Biochemist: The target is the PB1 domain of human neutrophil cytosol factor 2: PYTLKVHYKYTVVMKTQPGLPYSQVRDMVSKKLELRLEHTKLSYRPRDSNELVPLSEDSMKDAWGQVKNYCLTLWCENT

The starting binder is an antibody Fv: VH: EVQLVQSGAEVKKPGASVKVSCKASGYTSTFLYVHWVRQAPGQGLEWIGGIYLYSGSAKYRRKFQGRVTMTADTSTSTVYMELSSLRSEDTAVYYCTRDAPLGDGYWPAYWGQGTLVTVSS VL: DVQVTQSPSSLSASVGDRVTITCRSSQSLIDDLGDNMLSWYLHKPGKAPQLLIYGASSRASGVPDRFSGSGSGTDFTLTISSLQPEDFATYYCLQNYDEILTFGQGTKVEIK

A model of the two together, with the target as the first chain:
């Protein structure tokens, strides 16, 4: 299993499997943080960038490409 | 069962480049790293670098940065390591190793047979 | 970079002896999930390295139970409870805490 690290108001870590679709990753994060899905925004940071990119069904494959040492890092914020 | 087969031995002159291949057979995933490790005569094992197969992103030990390039061709399940500006101290057996998921982590568990690279004038 | 140092560099022992090899890391190898990112390998001349222990203490498949690993954080030990003639080899610890992997310098075990 991979590590999923999520930066919100505090940082949480959980186990995950690589290649999961956006909906499953979003559900895992929402469950861990006890947040409603419609009230959050998830982002990831591409390699060699200082900018966060929204996580979505379309960007999820690219997000799995940003894994470092079997760890996917996401940022979560209230909308 | 995963097996790794490397390309054959190479003899090179100083200043040349060498490219070693490592082909995986059996069931394999792209969600893992492949590493290159060498052993020079009388020396221990030395990690050179690793490549994350899914993205093709590689990291190298600092002393090799600028002289080594690792690439992967996922369609043929083959990883390559190219080492340039060869010196006599680069004479070594070069191994590829592929991580396996064991317990809650990933660990270099599958190893190629090794490729002897000899650099001599 | 994380450094790991093995001790001793070499040793001689008789068949049946208990052998202990240590590995010390310059920083803790415990990851965010509480796992020790340290493994042990056996290497014989002319053969590829073989994984013995992963996660500091877990025996890889097919590895005899005379091999055990212990320790946590920065101090780790490989123990061979009763040395056999086939255990003549060089042993390495490996840290994989981050994307940069580091082998210890190796411990050569010679049979008297």
């Amino acid at each position: 299993p991979y590590t999923l690290k999520v930066h919100y108001k505090y940082t949480v870590v959980m186990k995950t499997q690589p290649g999961l679709p956006y909906s499953q990753v979003r559900d895992m994060v929402s469950k861990k943080l006890e947040l409603r899905l419609e009230h959050t925004k998830l982002s990831y940071r591409p390699r060699d960038s200082n900018e966060l990119v929204p996580l979505s069904e379309d960007s999820m494959k690219d997000a799995w490409g940003q894994v470092k040492n079997y760890c996917l890092t996401l940022w979560c914020e209230n909308t | 069962e995963v097996q790794l087969v490397q390309s054959g031995a190479e003899v090179k002159k100083p200043g040349a480049s060498v490219k070693v291949s490592c082909k995986a057979s059996g069931y394999t995933s792209t969600f893992l790293y492949v590493h290159w490790v060498r052993q020079a005569p009388g020396q221990g094992l030395e990690w050179i670098g690793g490549i994350y197969l899914y993205s093709g992103s590689a990291k190298y030990r600092r002393k090799f940065q600028g002289r080594v390039t690792m690439t992967a061709d996922t369609s043929t399940s083959t990883v390559y390591m190219e080492l340039s500006s060869l010196r006599s101290e680069d004479t070594a057996v070069y191994y590829c190793t592929r991580d396996a998921p064991l317990g809650d982590g990933y660990w270099p568990a599958y190893w190629g047979q090794g490729t002897l690279v000899t650099v001599s004038s | 970079d994380v450094q790991v140092t093995q001790s001793p560099s070499s040793l001689s022992a008789s068949v049946g002896d208990r052998v202990t090899i240590t590995c010390r890391s310059s920083q803790s190898l415990i990851d965010d999930l509480g796992d020790n990112m340290l493994s042990w390998y056996l290497h014989k001349p002319g053969k590829a390295p073989q994984l013995l222990i992963y996660g500091a203490s877990s025996r890889a498949s097919g590895v005899p139970d005379r091999f055990s690993g212990s320790g946590s954080g920065t101090d780790f030990t490989l123990t061979i409870s009763s040395l056999q003639p086939e255990d003549f080899a060089t042993y390495y610890c490996l840290q994989n805490y981050d994307e940069i992997l580091t082998f210890g310098q190796g411990t050569k075990v010679e049979i008297k």

How does it sit?

Structural biologist: Numbering runs sequentially along each chain; binder residues carry VH or VL, and all others are the target's. VH Tyr33, VH Asp99 and VH Tyr106 gather around Tyr70, while VH Phe31 and VH Tyr52 meet Tyr2. CDR-H2 also reaches the helix bearing Trp64. CDR-L1 lies against the target's strands, and CDR-L3 against the Lys68–Asn69 loop. All these structures and the outcomes that follow are computed predictions, untested by experiment.

Biochemist: VH Tyr54 rests on Trp64 and Gly65 and hydrogen-bonds to the Lys61 backbone. Is VH p.Tyr54Glu harmful or helpful?

Structural biologist: Very harmful, by prediction. Glutamate only grazes Lys61. Despite new polar contacts elsewhere, it probably cannot replace a ring that covers the helix and a hydroxyl that donates a hydrogen bond.

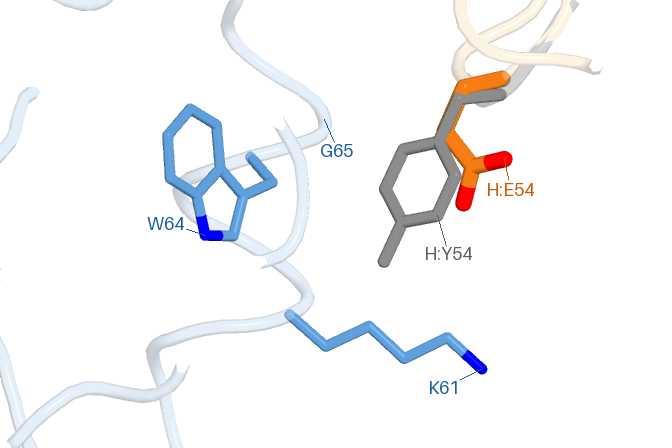
VH p.Tyr54Glu, with the old side chain gray, the new one orange, and target Lys61, Trp64 and Gly65 blue. These views use one predicted model apiece and draw its polar contacts as dashes; only those that persist from model to model count as bonds in the text.

Biochemist: In CDR-H3, VH Asp99 touches Tyr70 and hydrogen-bonds to it. How would you classify binding after VH p.Asp99Tyr?

Structural biologist: Sharply decreased in the model, with no reliable pose. A bulky ring may crowd Tyr70 where the small carboxylate fits.

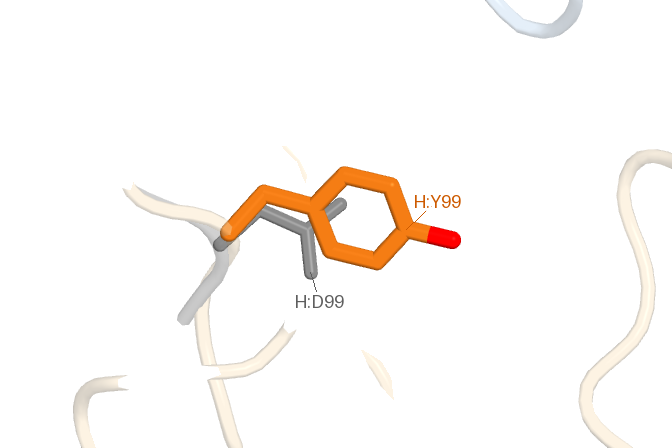
Close-up of VH p.Asp99Tyr.

Biochemist: VL Glu99, in CDR-L3, lies against Lys68 and Asn69. Does the VL p.Glu99Lys mutant hold on as well?

Structural biologist: No, it is predicted to hold far less well, and its placement is uncertain. A positive charge beside Lys68 is plausibly repelled.

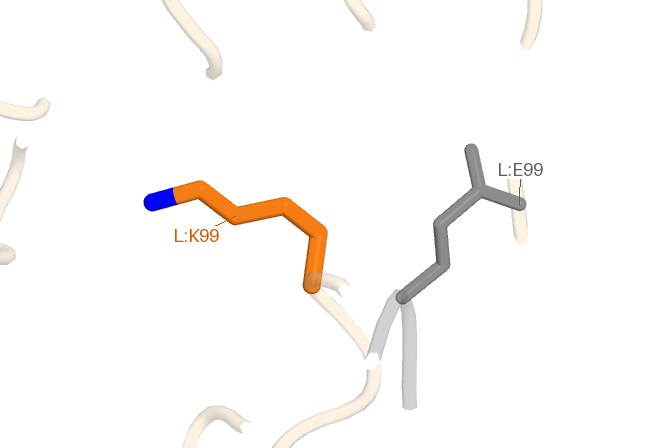
Close-up of VL p.Glu99Lys.

Biochemist: VH Ser57, in CDR-H2, touches Arg47 and makes a hydrogen bond there. Does VH p.Ser57Glu help or harm?

Structural biologist: Neither; the prediction is roughly neutral, so the starting design remains the incumbent. Glutamate forms a salt bridge with Arg47, perhaps offset by the cost of shedding water and by packing lost elsewhere.

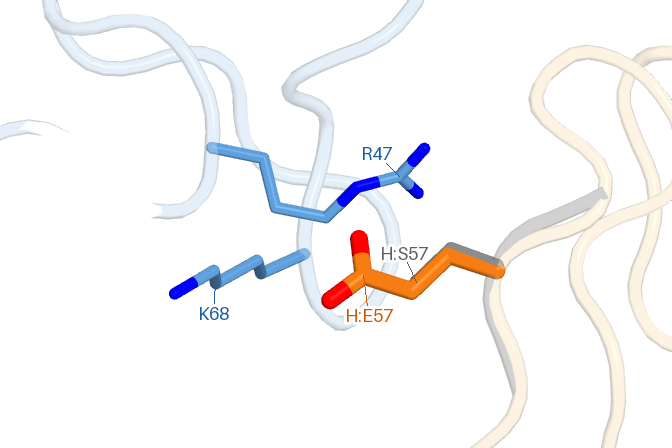
VH p.Ser57Glu with target Arg47 and Lys68.

Biochemist: In CDR-H1, VH Phe31 covers Pro18 and Gly19, and its backbone hydrogen-bonds to Tyr2. Is binding increased, decreased or unchanged by VH p.Phe31Trp?

Structural biologist: Predicted binding is increased, and this becomes the incumbent. Tryptophan keeps those contacts and also reaches Trp64. Its larger ring system probably buries more of this nonpolar patch.

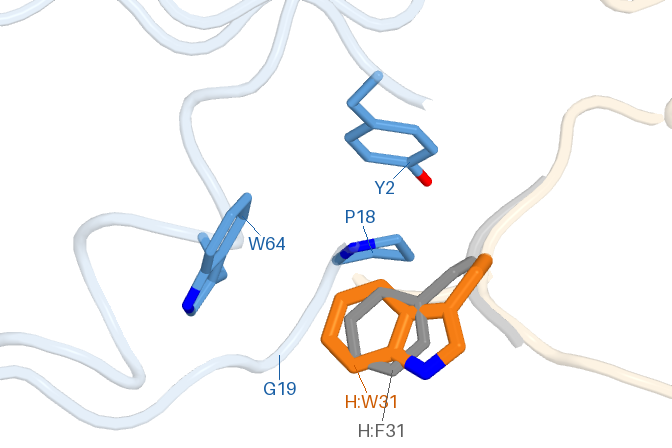
VH p.Phe31Trp with target Tyr2, Pro18, Gly19 and Trp64.

Biochemist: VH Pro101, in CDR-H3, has no consistent contact with the target. Does VH p.Pro101Glu preserve the grip?

Structural biologist: No, the expected grip is much weaker, and no dependable pose emerges. Direct contacts don't explain that; proline may shape the loop for its neighbours.

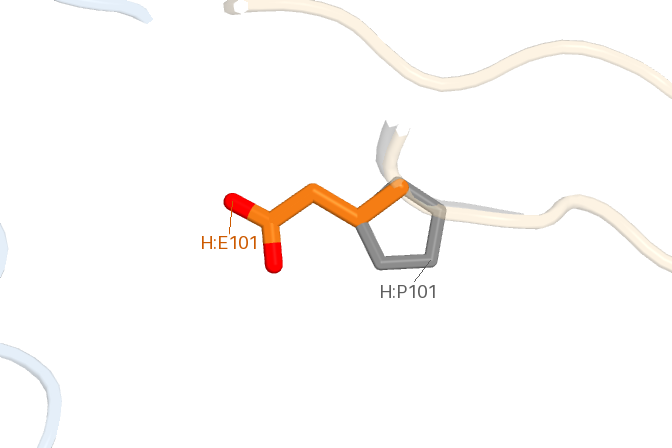
Close-up of VH p.Pro101Glu.

Biochemist: VL p.Glu99Asp shortens the side chain lying along Lys68 and Asn69. Harmful or helpful?

Structural biologist: Harmful, the model says. Aspartate hardly reaches either residue. Since the charge is unchanged, length seems to matter here.

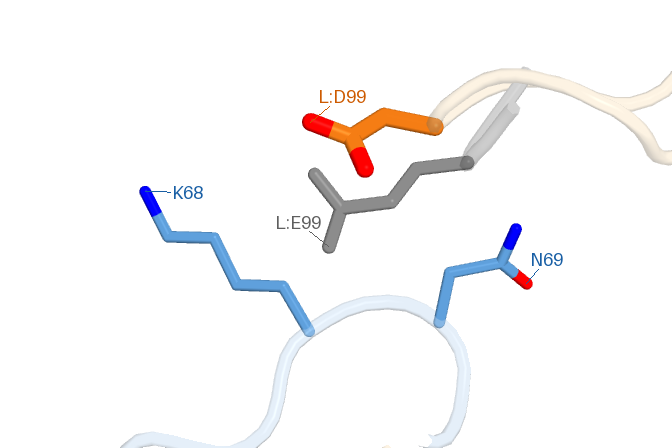
VL p.Glu99Asp with target Lys68 and Asn69.

Biochemist: VL Asn96, also in CDR-L3, just brushes Asn69. How do you classify VL p.Asn96Thr?

Structural biologist: Computed binding is greatly decreased, without a trustworthy pose. So faint a contact hardly accounts for it, but threonine's branching might distort the loop.

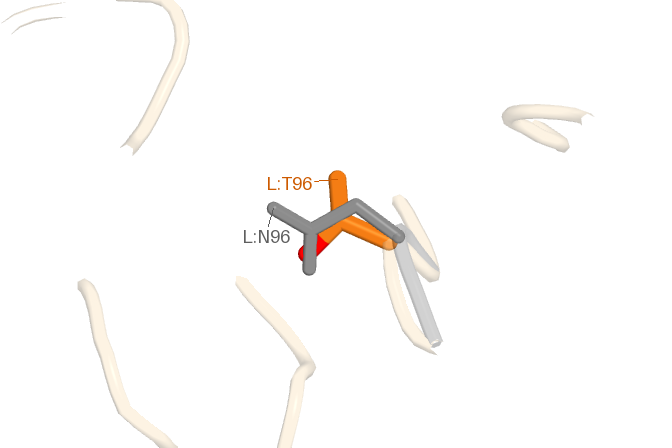
Close-up of VL p.Asn96Thr.

Biochemist: VH Asp104, in CDR-H3, forms a salt bridge with Lys15. Does the VH p.Asp104Met mutant still hold on?

Structural biologist: Yes, about as well by prediction, so the incumbent stays. Methionine lies against Lys15 and hydrogen-bonds to it through its own backbone, which may compensate for the lost charge pair.

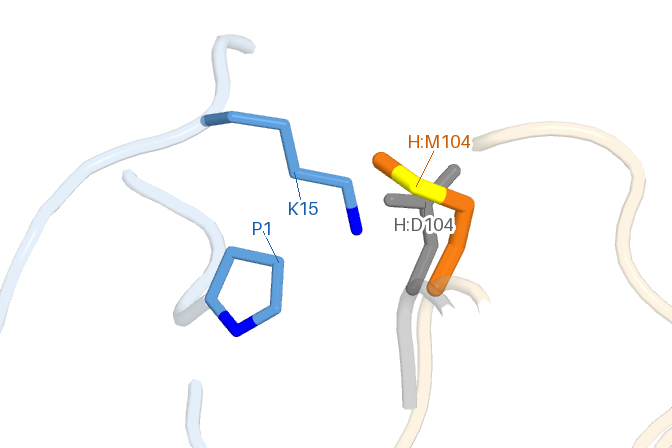
VH p.Asp104Met with target Pro1 and Lys15.

Biochemist: VH Tyr106, in the same loop, nestles against Pro1, Tyr2 and Tyr70. Does VH p.Tyr106Trp help or harm the complex?

Structural biologist: It harms the modelled complex badly. The binder cannot be placed with confidence, so I can only suspect that the larger ring fits poorly between the target's tyrosines.

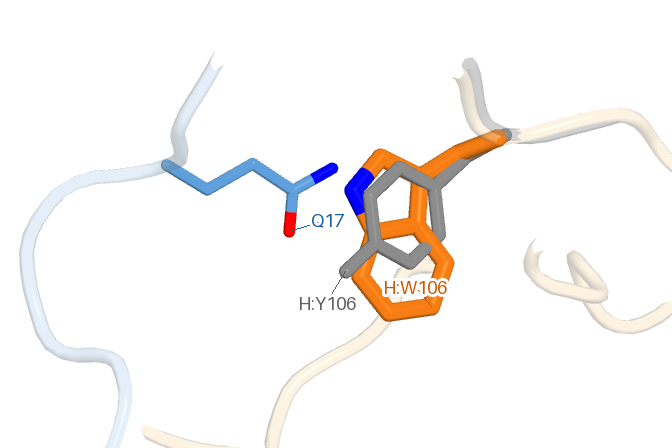
VH p.Tyr106Trp with target Gln17.

Biochemist: In the incumbent, VH Ser57 only skims Arg47. Which way does VH p.Ser57Tyr move binding?

Structural biologist: Predicted binding increases, and the replacement joins VH Trp31 in the incumbent. Tyrosine rests against Arg47, and VH Leu32 regains contact with Tyr70. A ring offers arginine a broad face, which may suit this spot better than serine's small hydroxyl or glutamate's charge.

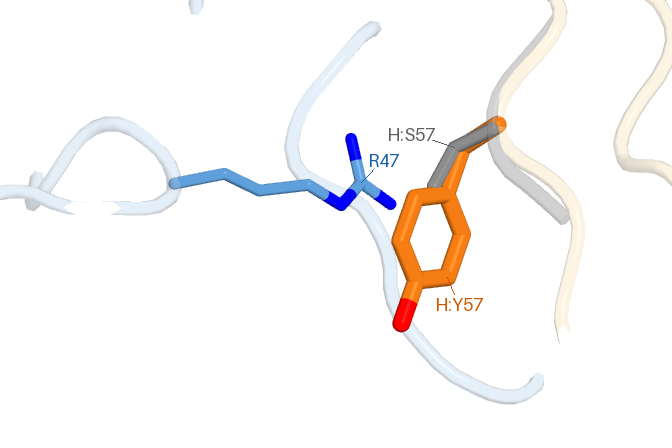
VH p.Ser57Tyr with target Arg47.

Biochemist: VH Tyr33, in CDR-H1, contacts Asn69 and Tyr70. Its hydroxyl bonds to the Asn69 backbone, and its own backbone to Tyr70. Does the VH p.Tyr33Phe mutant hold as firmly?

Structural biologist: No, far less firmly in the prediction, with no convincing pose. Only the hydroxyl is removed, which suggests that its hydrogen bond anchors this target loop.

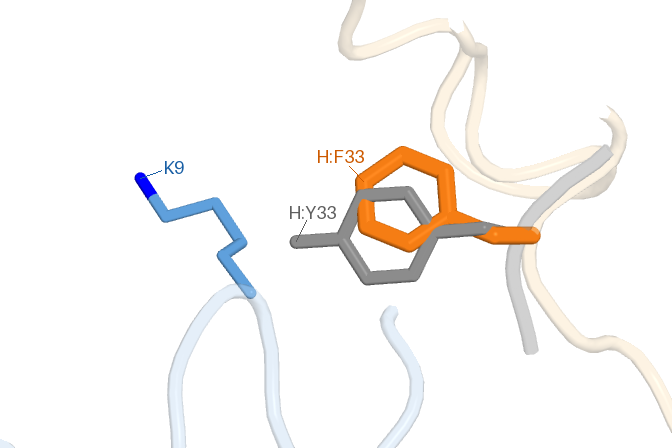
VH p.Tyr33Phe with target Lys9.

Biochemist: VL p.Glu99Trp puts a large ring where glutamate meets Lys68 and Asn69. Helpful or harmful?

Structural biologist: Strongly harmful, as computed. Tryptophan touches both and adds a backbone hydrogen bond to Asn69, but VH Tyr33 loses its packing against Asn69, and VH Lys59 ends up near Lys68. Bulk probably disturbs the neighbours, while removing the acid may leave those positive charges unbalanced.

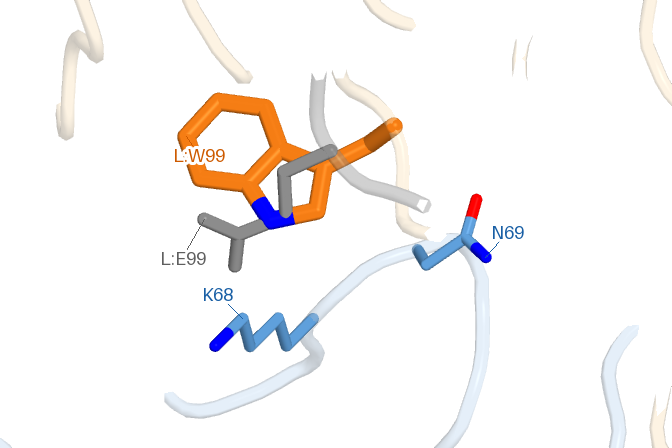
VL p.Glu99Trp with target Lys68 and Asn69.

Biochemist: With VH Tyr57 in place, VH Tyr106 lies against Tyr2 and Tyr70. How would you classify VH p.Tyr106Trp on this background?

Structural biologist: Expected binding is decreased, though less severely than before. Tryptophan keeps both contacts and hydrogen-bonds to the Pro1 backbone, but VH Leu32 loses Tyr70 and VL Leu33 loses Thr3. The extra bulk may nudge the surrounding interface apart.

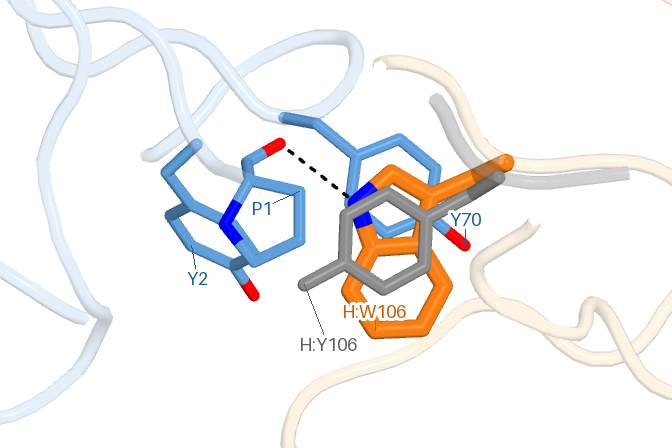
VH p.Tyr106Trp with target Pro1, Tyr2 and Tyr70.

Biochemist: VH Trp31 spans Pro18, Gly19 and Trp64, with its backbone bonded to Tyr2. Does the reversion VH p.Trp31Phe hold on as well?

Structural biologist: No, its predicted hold is far poorer and its pose unreliable. That supports a role for the Trp64 contact, although the starting design does dock with phenylalanine, so the contacts don't fully explain the size of the drop.

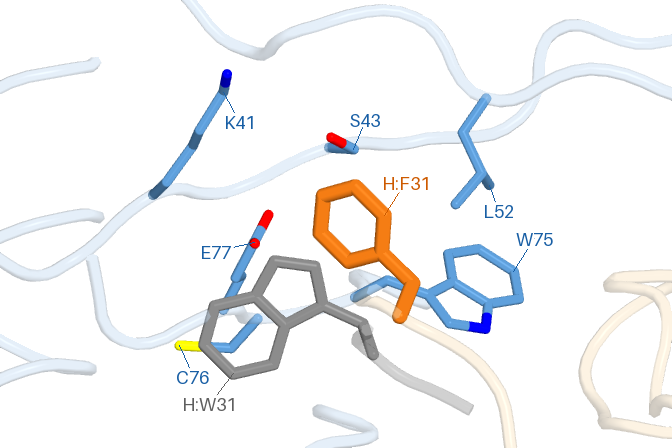
VH p.Trp31Phe with target residues including Lys41, Leu52 and Trp75.

Biochemist: VH Asp104 now both leans on Lys15 and pairs with its charge. Is VH p.Asp104Gly harmful or helpful?

Structural biologist: Neither; it is about neutral in the model, and aspartate stays. Glycine's backbone hydrogen-bonds to Lys15. Together with the methionine mutant, this suggests that the salt bridge is dispensable.

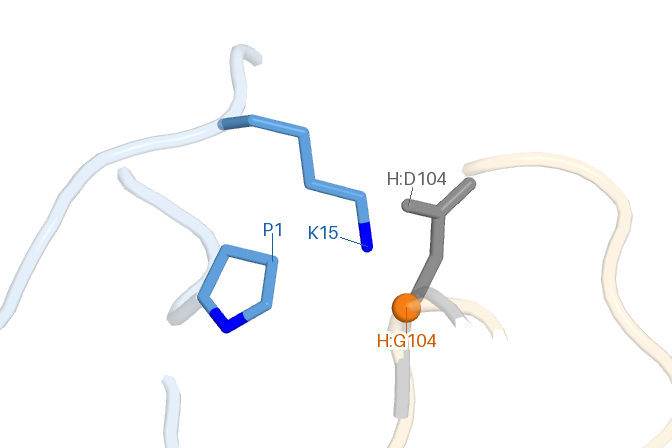
VH p.Asp104Gly with target Pro1 and Lys15.

Biochemist: VL Asp35, in CDR-L1, makes no lasting target contact. Is binding increased, decreased or unchanged with VL p.Asp35Tyr?

Structural biologist: Slightly increased, by prediction, and the mutant becomes the incumbent. Tyrosine lies against Lys15 and hydrogen-bonds to it, apparently spanning a gap that aspartate is too short to cross.

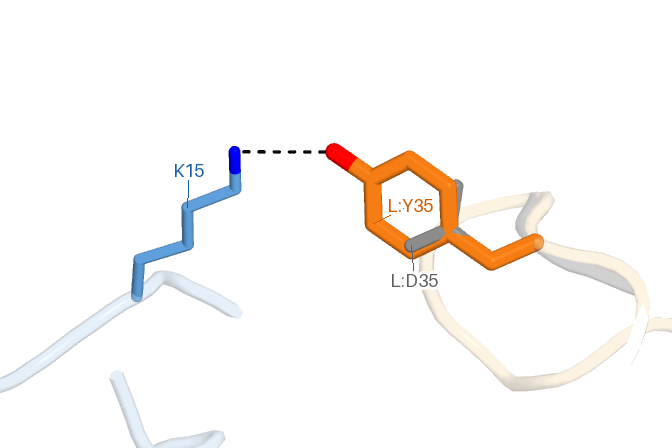
VL p.Asp35Tyr with target Lys15.

Biochemist: VH Leu32, in CDR-H1, touches Tyr70. Does the VH p.Leu32Met mutant keep its hold?

Structural biologist: Yes, the computed hold is much the same, and leucine is retained. Methionine only brushes Tyr2 and Tyr70. The leucine contact comes and goes among the mutants, so it probably contributes little.

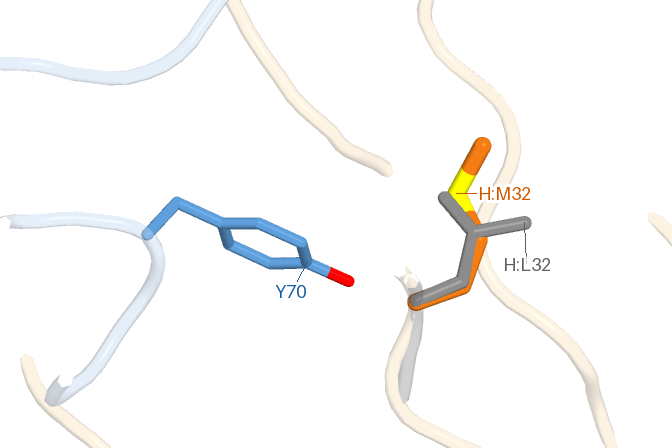
VH p.Leu32Met with target Tyr70.

Biochemist: VL p.Glu99Thr puts a small, neutral residue where glutamate lines Lys68 and Asn69. Does that help or harm?

Structural biologist: It is predicted to harm. Threonine still touches both, but VH Tyr33 loses its packing with Asn69, and VH Tyr52 loses a hydrogen bond to the Trp64 backbone. Taking all the replacements here together, glutamate seems to supply both a suitable reach and a suitable charge.

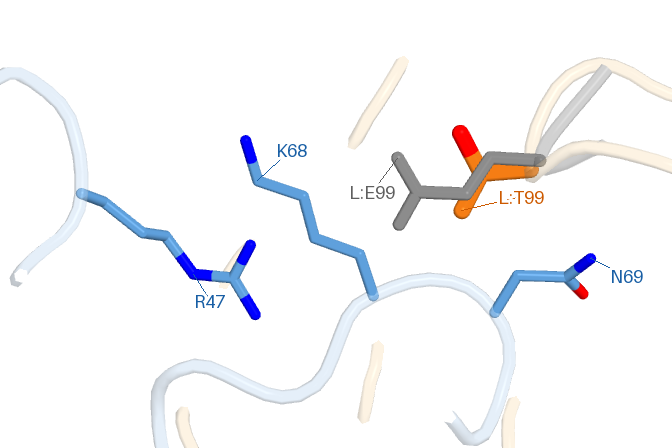
VL p.Glu99Thr with target Arg47, Lys68 and Asn69.

Biochemist: Which design comes out best overall?

Structural biologist: The one carrying VH p.Phe31Trp + VH p.Ser57Tyr + VL p.Asp35Tyr. It is predicted to be far better than the start, with a confidently modelled interface. Its sequence is: VH: EVQLVQSGAEVKKPGASVKVSCKASGYTSTWLYVHWVRQAPGQGLEWIGGIYLYSGYAKYRRKFQGRVTMTADTSTSTVYMELSSLRSEDTAVYYCTRDAPLGDGYWPAYWGQGTLVTVSS VL: DVQVTQSPSSLSASVGDRVTITCRSSQSLIDDLGYNMLSWYLHKPGKAPQLLIYGASSRASGVPDRFSGSGSGTDFTLTISSLQPEDFATYYCLQNYDEILTFGQGTKVEIK

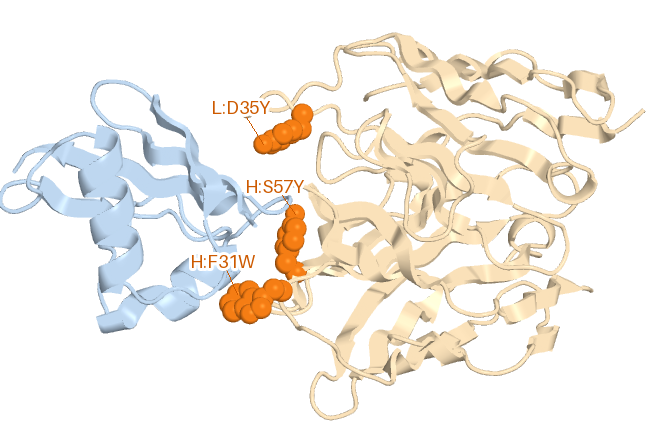
The whole final complex, with the target pale blue, the binder pale orange, and side chains that differ from the start as orange spheres.

Biochemist: So what does this target want from a binder?

Structural biologist: The predictions favor a closely fitted, largely aromatic core around Tyr2, Asn69 and Tyr70. That means VH Tyr33 with its hydroxyl, the small acid VH Asp99, and tyrosine rather than tryptophan at VH position 106. VH Tyr52 also sits there, though no mutant tests it. On the helix, VH Tyr54 supplies both a ring and a hydrogen bond.

Around that core, they favor larger aromatics that reach additional surface: VH Trp31 across Pro18, Gly19 and Trp64, VH Tyr57 against Arg47 and, more modestly, VL Tyr35 against Lys15. A basic target residue does not automatically call for an acid, since adding a salt bridge to Arg47 or removing one from Lys15 changes little. Beside Lys68, however, VL Glu99 outperforms every alternative tried.

VH positions 32 and 104 tolerate the replacements examined. The predictions argue against enlarging core residues, stripping their hydrogen bonds or placing a positive charge by Lys68. They also favor keeping VH Pro101 and VL Asn96, which scarcely meet the target but may hold the binding loops in shape.